# Interface mutations in a minibinder against a Bacteroidaceae zinc ribbon domain-containing protein

Target sequence: MDIDNEKKYCQSCGMPLDIEGISEYGTNSDGTLNQEFCSCCLNSGKYLFDFSMEYLIYLWGLFPDSYNQIAGTNYKSEELRNVLSDRLPNLKRWKQKIRH

Starting binder, 85 residues: QQEEEELDEFIEELAEILREFASEDEAKKFVEIARTIIRIARKNGGSPRKIMMWIFRFFASIEESNDDDDAEEIVEEFIRLFRRR

Predicted complex (target, then binder):
């Protein structure tokens, strides 16, 4: 089943967003909900962490069981890092290329 | 009972990871801090997503500060957030 195109992922951490979990959405600078981010990543228009995409992938690779429990997946560490390495660069937070 | 076993398993995994970043003494301190925080978070309905993101911020803080006192301040902030809900 191809669920990647139908699921919404947090545009920072890459984890699935629950539609019914309103408290899981982030907030914009004006306090309104941002349904593209989770509340653990975006608050009042600011990211809650500033470490790199590579460090985020590395850290999730240290905790594959925790990732799986949250995301409803069954990845091993190497597999998870590969999946996130493919996913995260396409997210709004990480689509930074050398520009401007 | 079962809650204690699950916490112990997670704490053992965390301790192994922390030994790569910190001295044995520092890792012991951080493990006990994490244990306290997870218990508080579970009591107050904290989501696993929130707990993991705090742990990631905690790791980043340790790397940046090299100081146990900064880790304690982060823990106090975390405890305050989860106690209020």
């Amino acid at each position: 089943m191809d669920i990647d195109n139908e699921k919404k992922y947090c545009q920072s951490c890459g984890m699935p967003l629950d539609i019914e979990g309103i408290s899981e959405y982030g907030t914009n600078s004006d306090g309104t909900l941002n349904q593209e981010f989770c509340s653990c990543c975006l608050n009042s228009g600011k990211y809650l962490f500033d470490f790199s995409m590579e460090y985020l992938i590395y850290l999730w690779g240290l905790f594959p069981d925790s990732y799986n429990q949250i995301a409803g997946t069954n990845y091993k560490s190497e597999e998870l890092r590969n999946v996130l390495s493919d996913r995260l660069p396409n997210l709004k937070r990480w689509k930074q290329k050398i520009r401007h | 009972q079962q809650e204690e076993e699950e916490l112990d398993e997670f704490i053992e995994e965390l301790a192994e990871i922390l030994r790569e970043f910190a001295s044995e003494d520092e890792a012991k301190k951080f493990v006990e801090i994490a244990r306290t925080i997870i218990r508080i978070a579970r009591k107050n309905g904290g989501s696993p997503r929130k707990i993991m993101m705090w742990i990631f911020r905690f790791f980043a803080s340790i790397e940046e500060s090299n100081d146990d006192d900064d880790a304690e301040e982060i823990v106090e902030e975390f405890i305050r957030l989860f106690r209020r809900r």

The site on the zinc ribbon protein combined a largely hydrophobic helical surface, including L59, W60, L62, F63 and I70, with loops bearing C13, C38, C40, C41 and F49. Target D65, S66 and Q69 formed a polar edge. The binder initially met this site through helices 1 and 3.

All complexes were modelled and all binding outcomes predicted, with nothing measured. Each mutant was built on and compared with the reference, the best design up to that point.

## Helix 3 and the adjoining helix 1

The M53F/F56M/S65T mutant ranked lower than the starting design. In binder helix 3, M53 had rested against target C40 and F49, and F56 against target F51, L56, L59, W60 and F63; the binder's loop residue S65 had no persistent contact. The mutant could not be placed reliably, so its contacts were unknown.

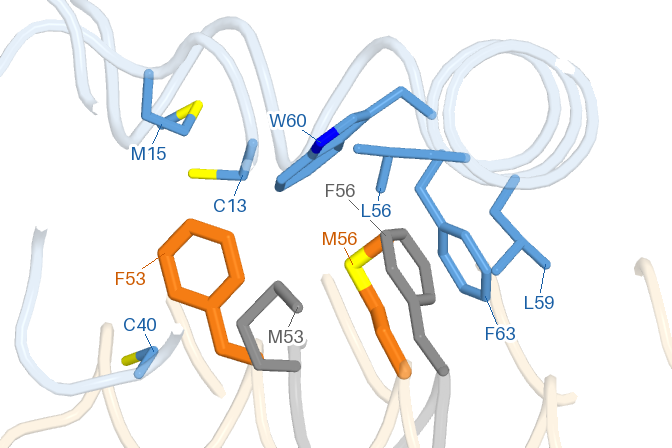
Binder F56M and M53F near target C40, L59, W60 and F63, with old side chains gray, new ones orange and target residues blue. Dashes in these pictures mark polar contacts in a single prediction; the description keeps to bonds found in a majority of the models.

Predicted binding was weaker for P48V/M53K/F56I, which gave no dependable binding geometry. Binder P48 had touched target I70. Placing a charge beside target F49 and removing the ring at binder position 56 may have been unfavorable, but the effects were not separated.

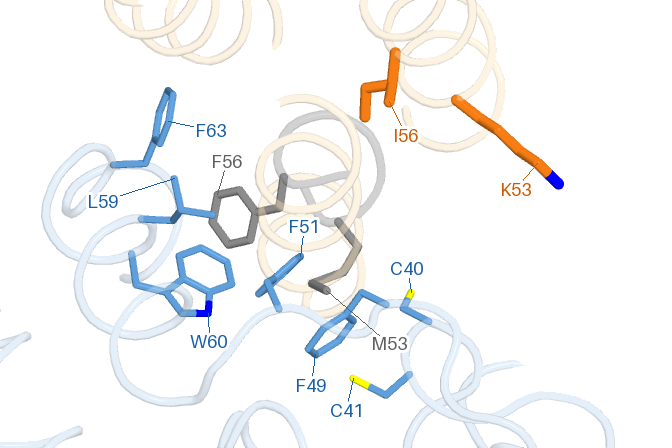
Binder F56I and M53K, overlaid on the reference pose, near target C40, F49, W60 and F63.

E6M/F59Y improved predicted binding and became the reference. In helix 1, E6 had lacked a stable partner, whereas methionine reached target S66 and Q69. In helix 3, the ring at position 59 moved from target F63 to L59. Binder M53 also gained target L56 and W60, although other contacts lapsed, including that of binder M52 with target F63. Either mutation could have supplied the benefit.

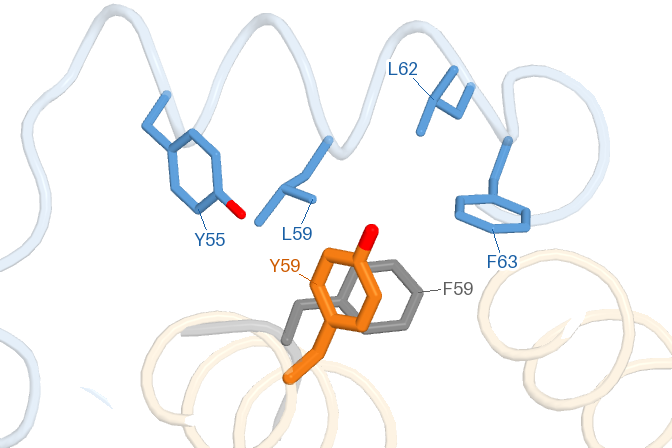
Binder F59Y among target Y55, L59, L62 and F63.

## Contacts with the target loops and F63

R49K/M53I/E63H ranked far lower, and its placement was uncertain. Binder R49 had hydrogen-bonded to the backbone of target M15 and P16, and binder E63 to target Y55, on either side of the hydrophobic contacts of binder M53. Lysine and histidine may have been unable to reproduce those bonds.

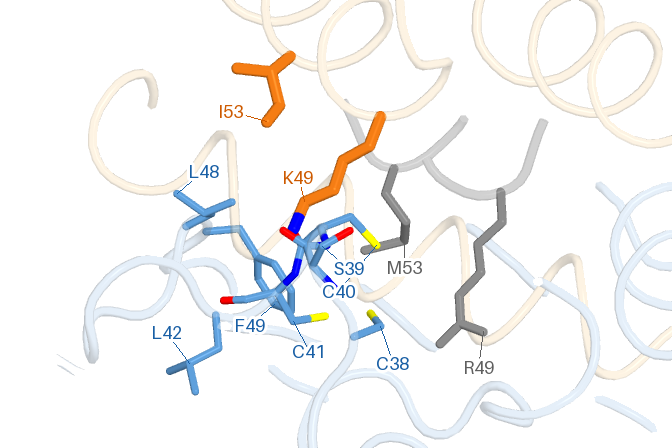
Binder R49K and M53I, overlaid on the reference pose, near target C38, C40, C41 and F49.

Predicted affinity was much lower for E13F/M52L/R57Q. In the reference, binder E13 lay against target F63, binder M52 met target W60 and S66, and binder R57 hydrogen-bonded to the backbone of target L48. The shorter glutamine might have missed that backbone, but no reliable complex emerged to show it.

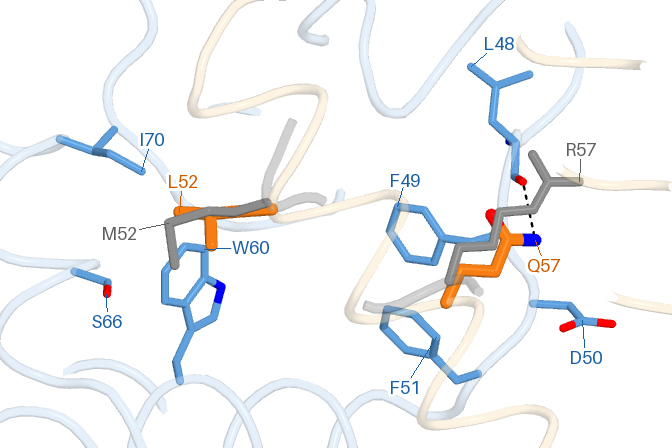
Binder R57Q and M52L near target L48, F49, W60 and S66.

The D25E/F56M mutant was expected to be a weaker binder. Position 25, in helix 2, stayed off the interface. Methionine at 56 kept target L59 and W60 but lost F63, a plausible cost in this background, even though binder M6 and M52 both gained target I70.

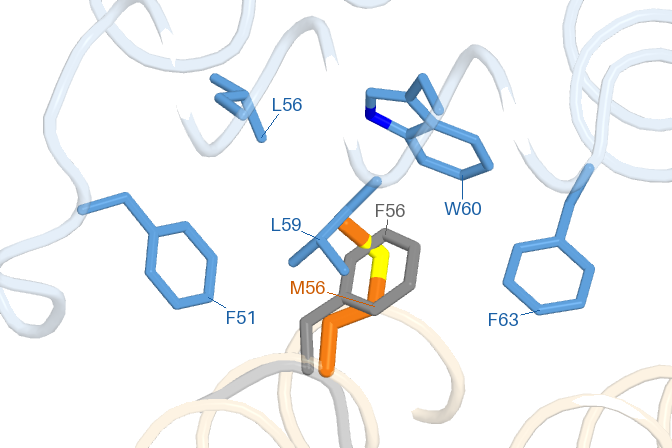
Binder F56M among target F51, L56, L59, W60 and F63.

F10Q/M52L/M53F greatly reduced predicted binding. It replaced a helix 1 ring that had touched target F63 with a polar amide, and reshaped binder positions 52 and 53, both neighbours of target W60. Without a trustworthy model, the loss could not be traced to a particular contact.

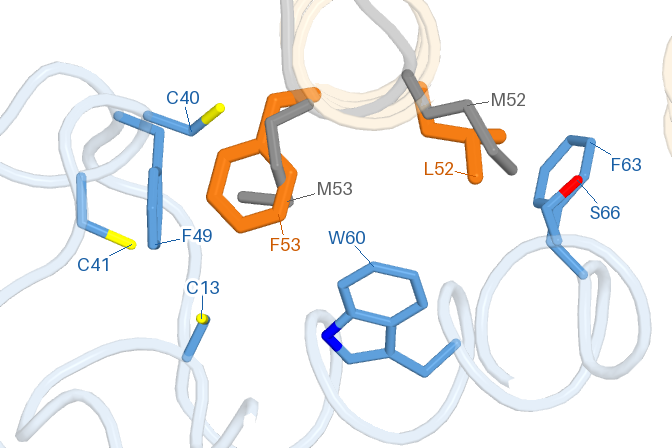
Binder M53F and M52L near target C40, F49, W60 and S66.

## The binder's N-terminus

Q2T alone gave stronger predicted binding and was carried forward. Both side chains at this loop position only grazed target Q69, but the backbone of binder Q1 gained a hydrogen bond to that residue. The benefit may therefore have been indirect, arising from a repositioned terminus.

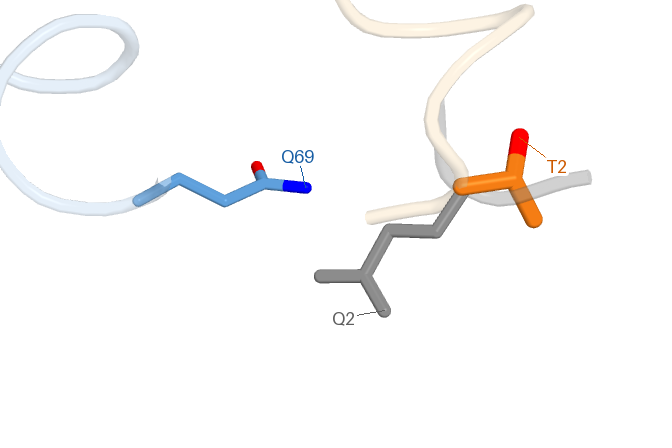
Binder Q2T beside target Q69.

## The surface around target W60

I51V/M52L/E64K, all in helix 3, ranked far below the new reference. Position 51 had no lasting target contact before or after. Leucine at 52 retained target W60 and exchanged S66 for I70, while position 64 traded contact with target Y55 for a salt bridge to D50. The backbone bond from binder Q1 disappeared, but these changes did not clearly explain so large a drop.

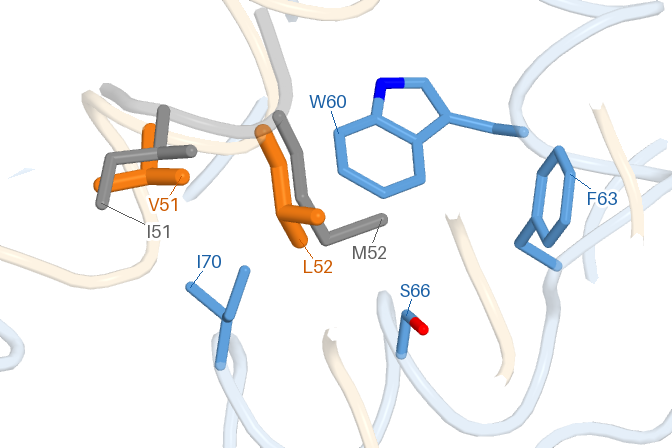
Binder M52L and I51V near target W60, F63, S66 and I70.

With M6F/F56V, predicted binding was much weaker and the binder's position was unresolved. Binder M6 had contacted target S66, Q69 and I70. Valine, which is short and poorly suited to helices, probably could not span target L59, W60 and F63 as binder F56 had, although the new ring at position 6 may also have contributed.

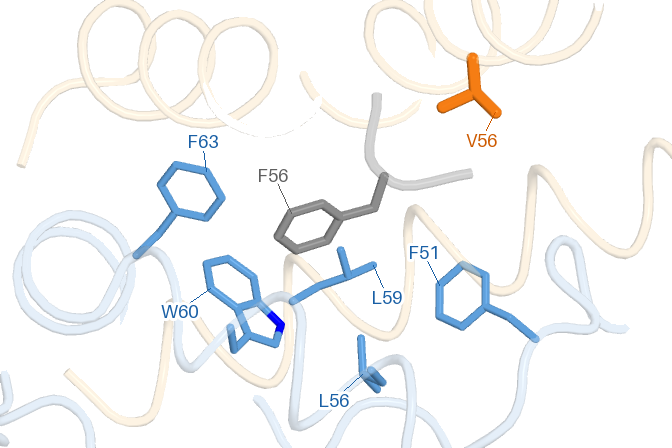
Binder F56V, overlaid on the reference pose, near target L59, W60 and F63.

F30Y/M53F/F56M had higher predicted affinity and became the reference. Position 30, in helix 2, remained outside the interface. Phenylalanine at 53 kept target C40 and F49 and gained C41 in place of L56 and W60, while methionine at 56 preserved target L59, W60 and F63. Binder F10 lost target F63 and gained S66, and binder E9 replaced Q1 as a hydrogen-bond partner of target Q69. Since M53F and F56M had also appeared together in a lower-ranked mutant, their value apparently depended on the surrounding sequence.

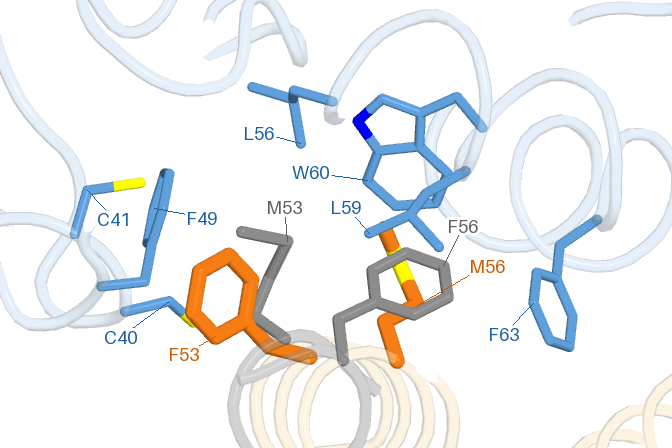
Binder M53F and F56M near target C40, C41, F49, W60 and F63.

## Helix 1 and the polar edge

Predicted binding was reduced by E9I/F53V/I55V. Isoleucine at 9 touched target D65 and Q69 but could not keep the glutamate's hydrogen bond to Q69, though the backbone of binder M6 acquired one. The smaller valines lost target C41 at position 53 and a marginal contact with target F63 at position 55. Either the lost side-chain bond or the thinner packing could have mattered.

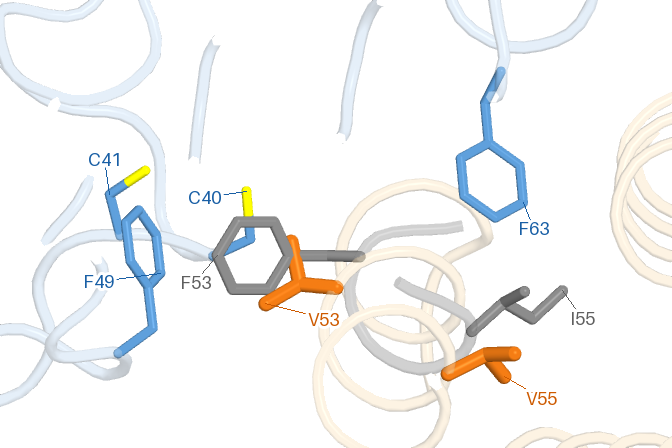
Binder F53V and I55V near target C40, C41, F49 and F63.

The F10I/I17N/M52L mutant ranked higher and was adopted as the reference. Position 10, previously against target S66 and I70, now only brushed S66 and Q69. Asparagine at 17 gave up target F63 but stayed against L62 and hydrogen-bonded to its backbone, which an isoleucine side chain cannot do. Leucine at 52 kept target W60, S66 and I70 while losing F63, and the bond to target Q69 passed from binder E9 to the M6 backbone. The N17 bond plausibly helped, although no mutation was isolated; M52L was evidently tolerated in this combination.

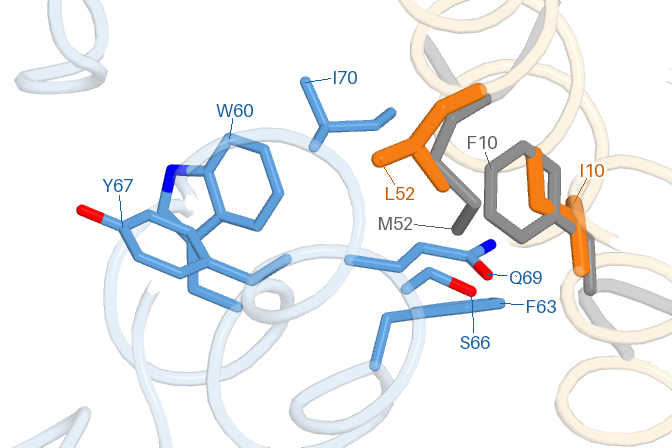
Binder M52L and F10I near target W60, F63, S66, Q69 and I70.

## The hydrophobic face and flank of helix 3

M6Y/F53Y lowered predicted affinity. Tyrosine at 6 still met target Q69 and I70, but the backbone hydrogen bond was gone. Tyrosine at 53 retained target C13, C40 and W60 and lost C41 and F49, suggesting that the added hydroxyl fitted this largely nonpolar patch poorly.

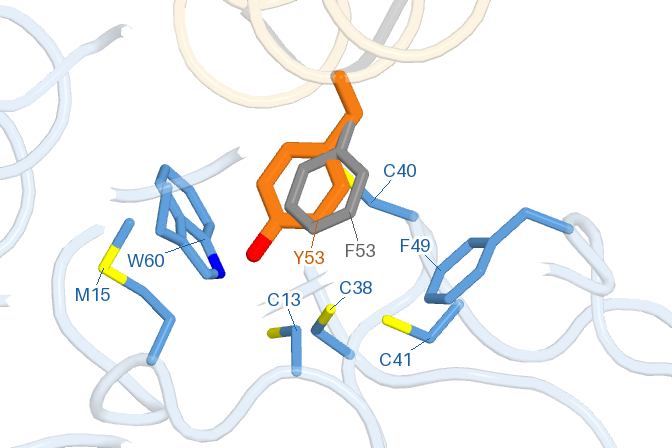
Binder F53Y among target C13, C40, C41, F49 and W60.

E5G/L52N/M56E was expected to be a far weaker binder. Asparagine at 52 lost target W60 and S66, and glutamate at 56 lost L59 while bringing a charge against target W60 and F63. Burying these polar groups was probably costly. Position 5 still skimmed target Q69, but glycine may have loosened helix 1, where M6 lost its backbone bond to the target.

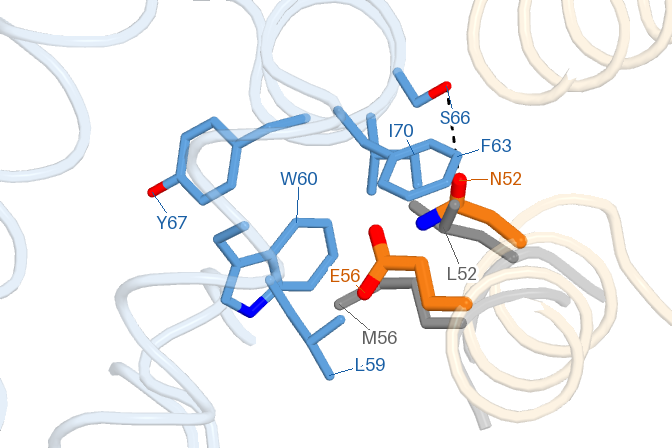
Binder L52N and M56E near target L59, W60, F63, S66 and I70.

E64K alone left predicted binding essentially unchanged and was not retained. Neither side chain engaged the target consistently, and the earlier salt bridge to target D50 did not recur.

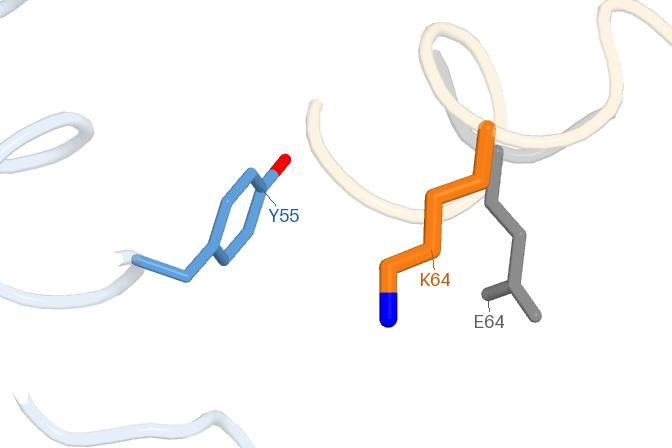
Binder E64K with target Y55.

## The assembled interface

The best design was the F10I/I17N/M52L mutant, which also carried Q2T, E6M, F30Y, M53F, F56M and F59Y. It ranked far above the start, and its interface was modelled with confidence.

Final sequence: QTEEEMLDEIIEELAENLREFASEDEAKKYVEIARTIIRIARKNGGSPRKILFWIMRFYASIEESNDDDDAEEIVEEFIRLFRRR

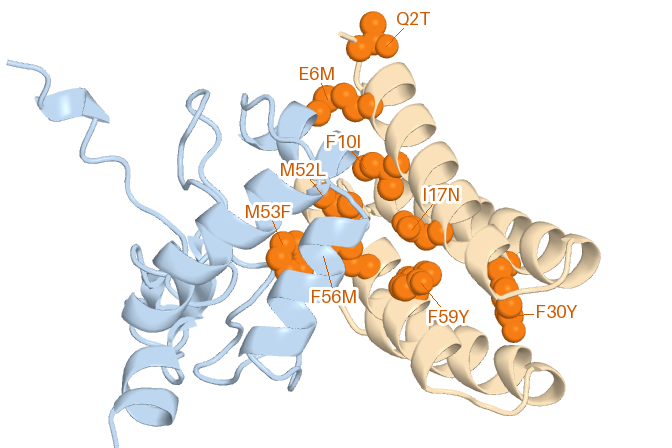
The final complex, with the target pale blue, the binder pale orange and side chains that differ from the start as orange spheres.

The predictions favored a hydrophobic centre on binder helix 3: leucine or methionine at 52 against target W60, phenylalanine at 53 against the target's cysteines and F49, and methionine or phenylalanine at 56, depending on context, across target L59, W60 and F63. Binder Y59 extended this surface to target L62. Hydrogen bonds flanked it, from binder R49 and R57 to the backbone of target P16 and L48, and from binder E63 to target Y55 and Y58.

On helix 1, the favored design placed M6 against target Q69 and I70, L14 against target F63, and polar E13 and N17 where they could bond to the target backbone, with threonine at 2 in the preceding loop. Although tested only in combinations, the changes the predictions disfavored were charged or β-branched residues at binder positions 53 and 56, asparagine at 52, tyrosine at 53, aromatic rings at 6, and replacement of R49, R57 or E63.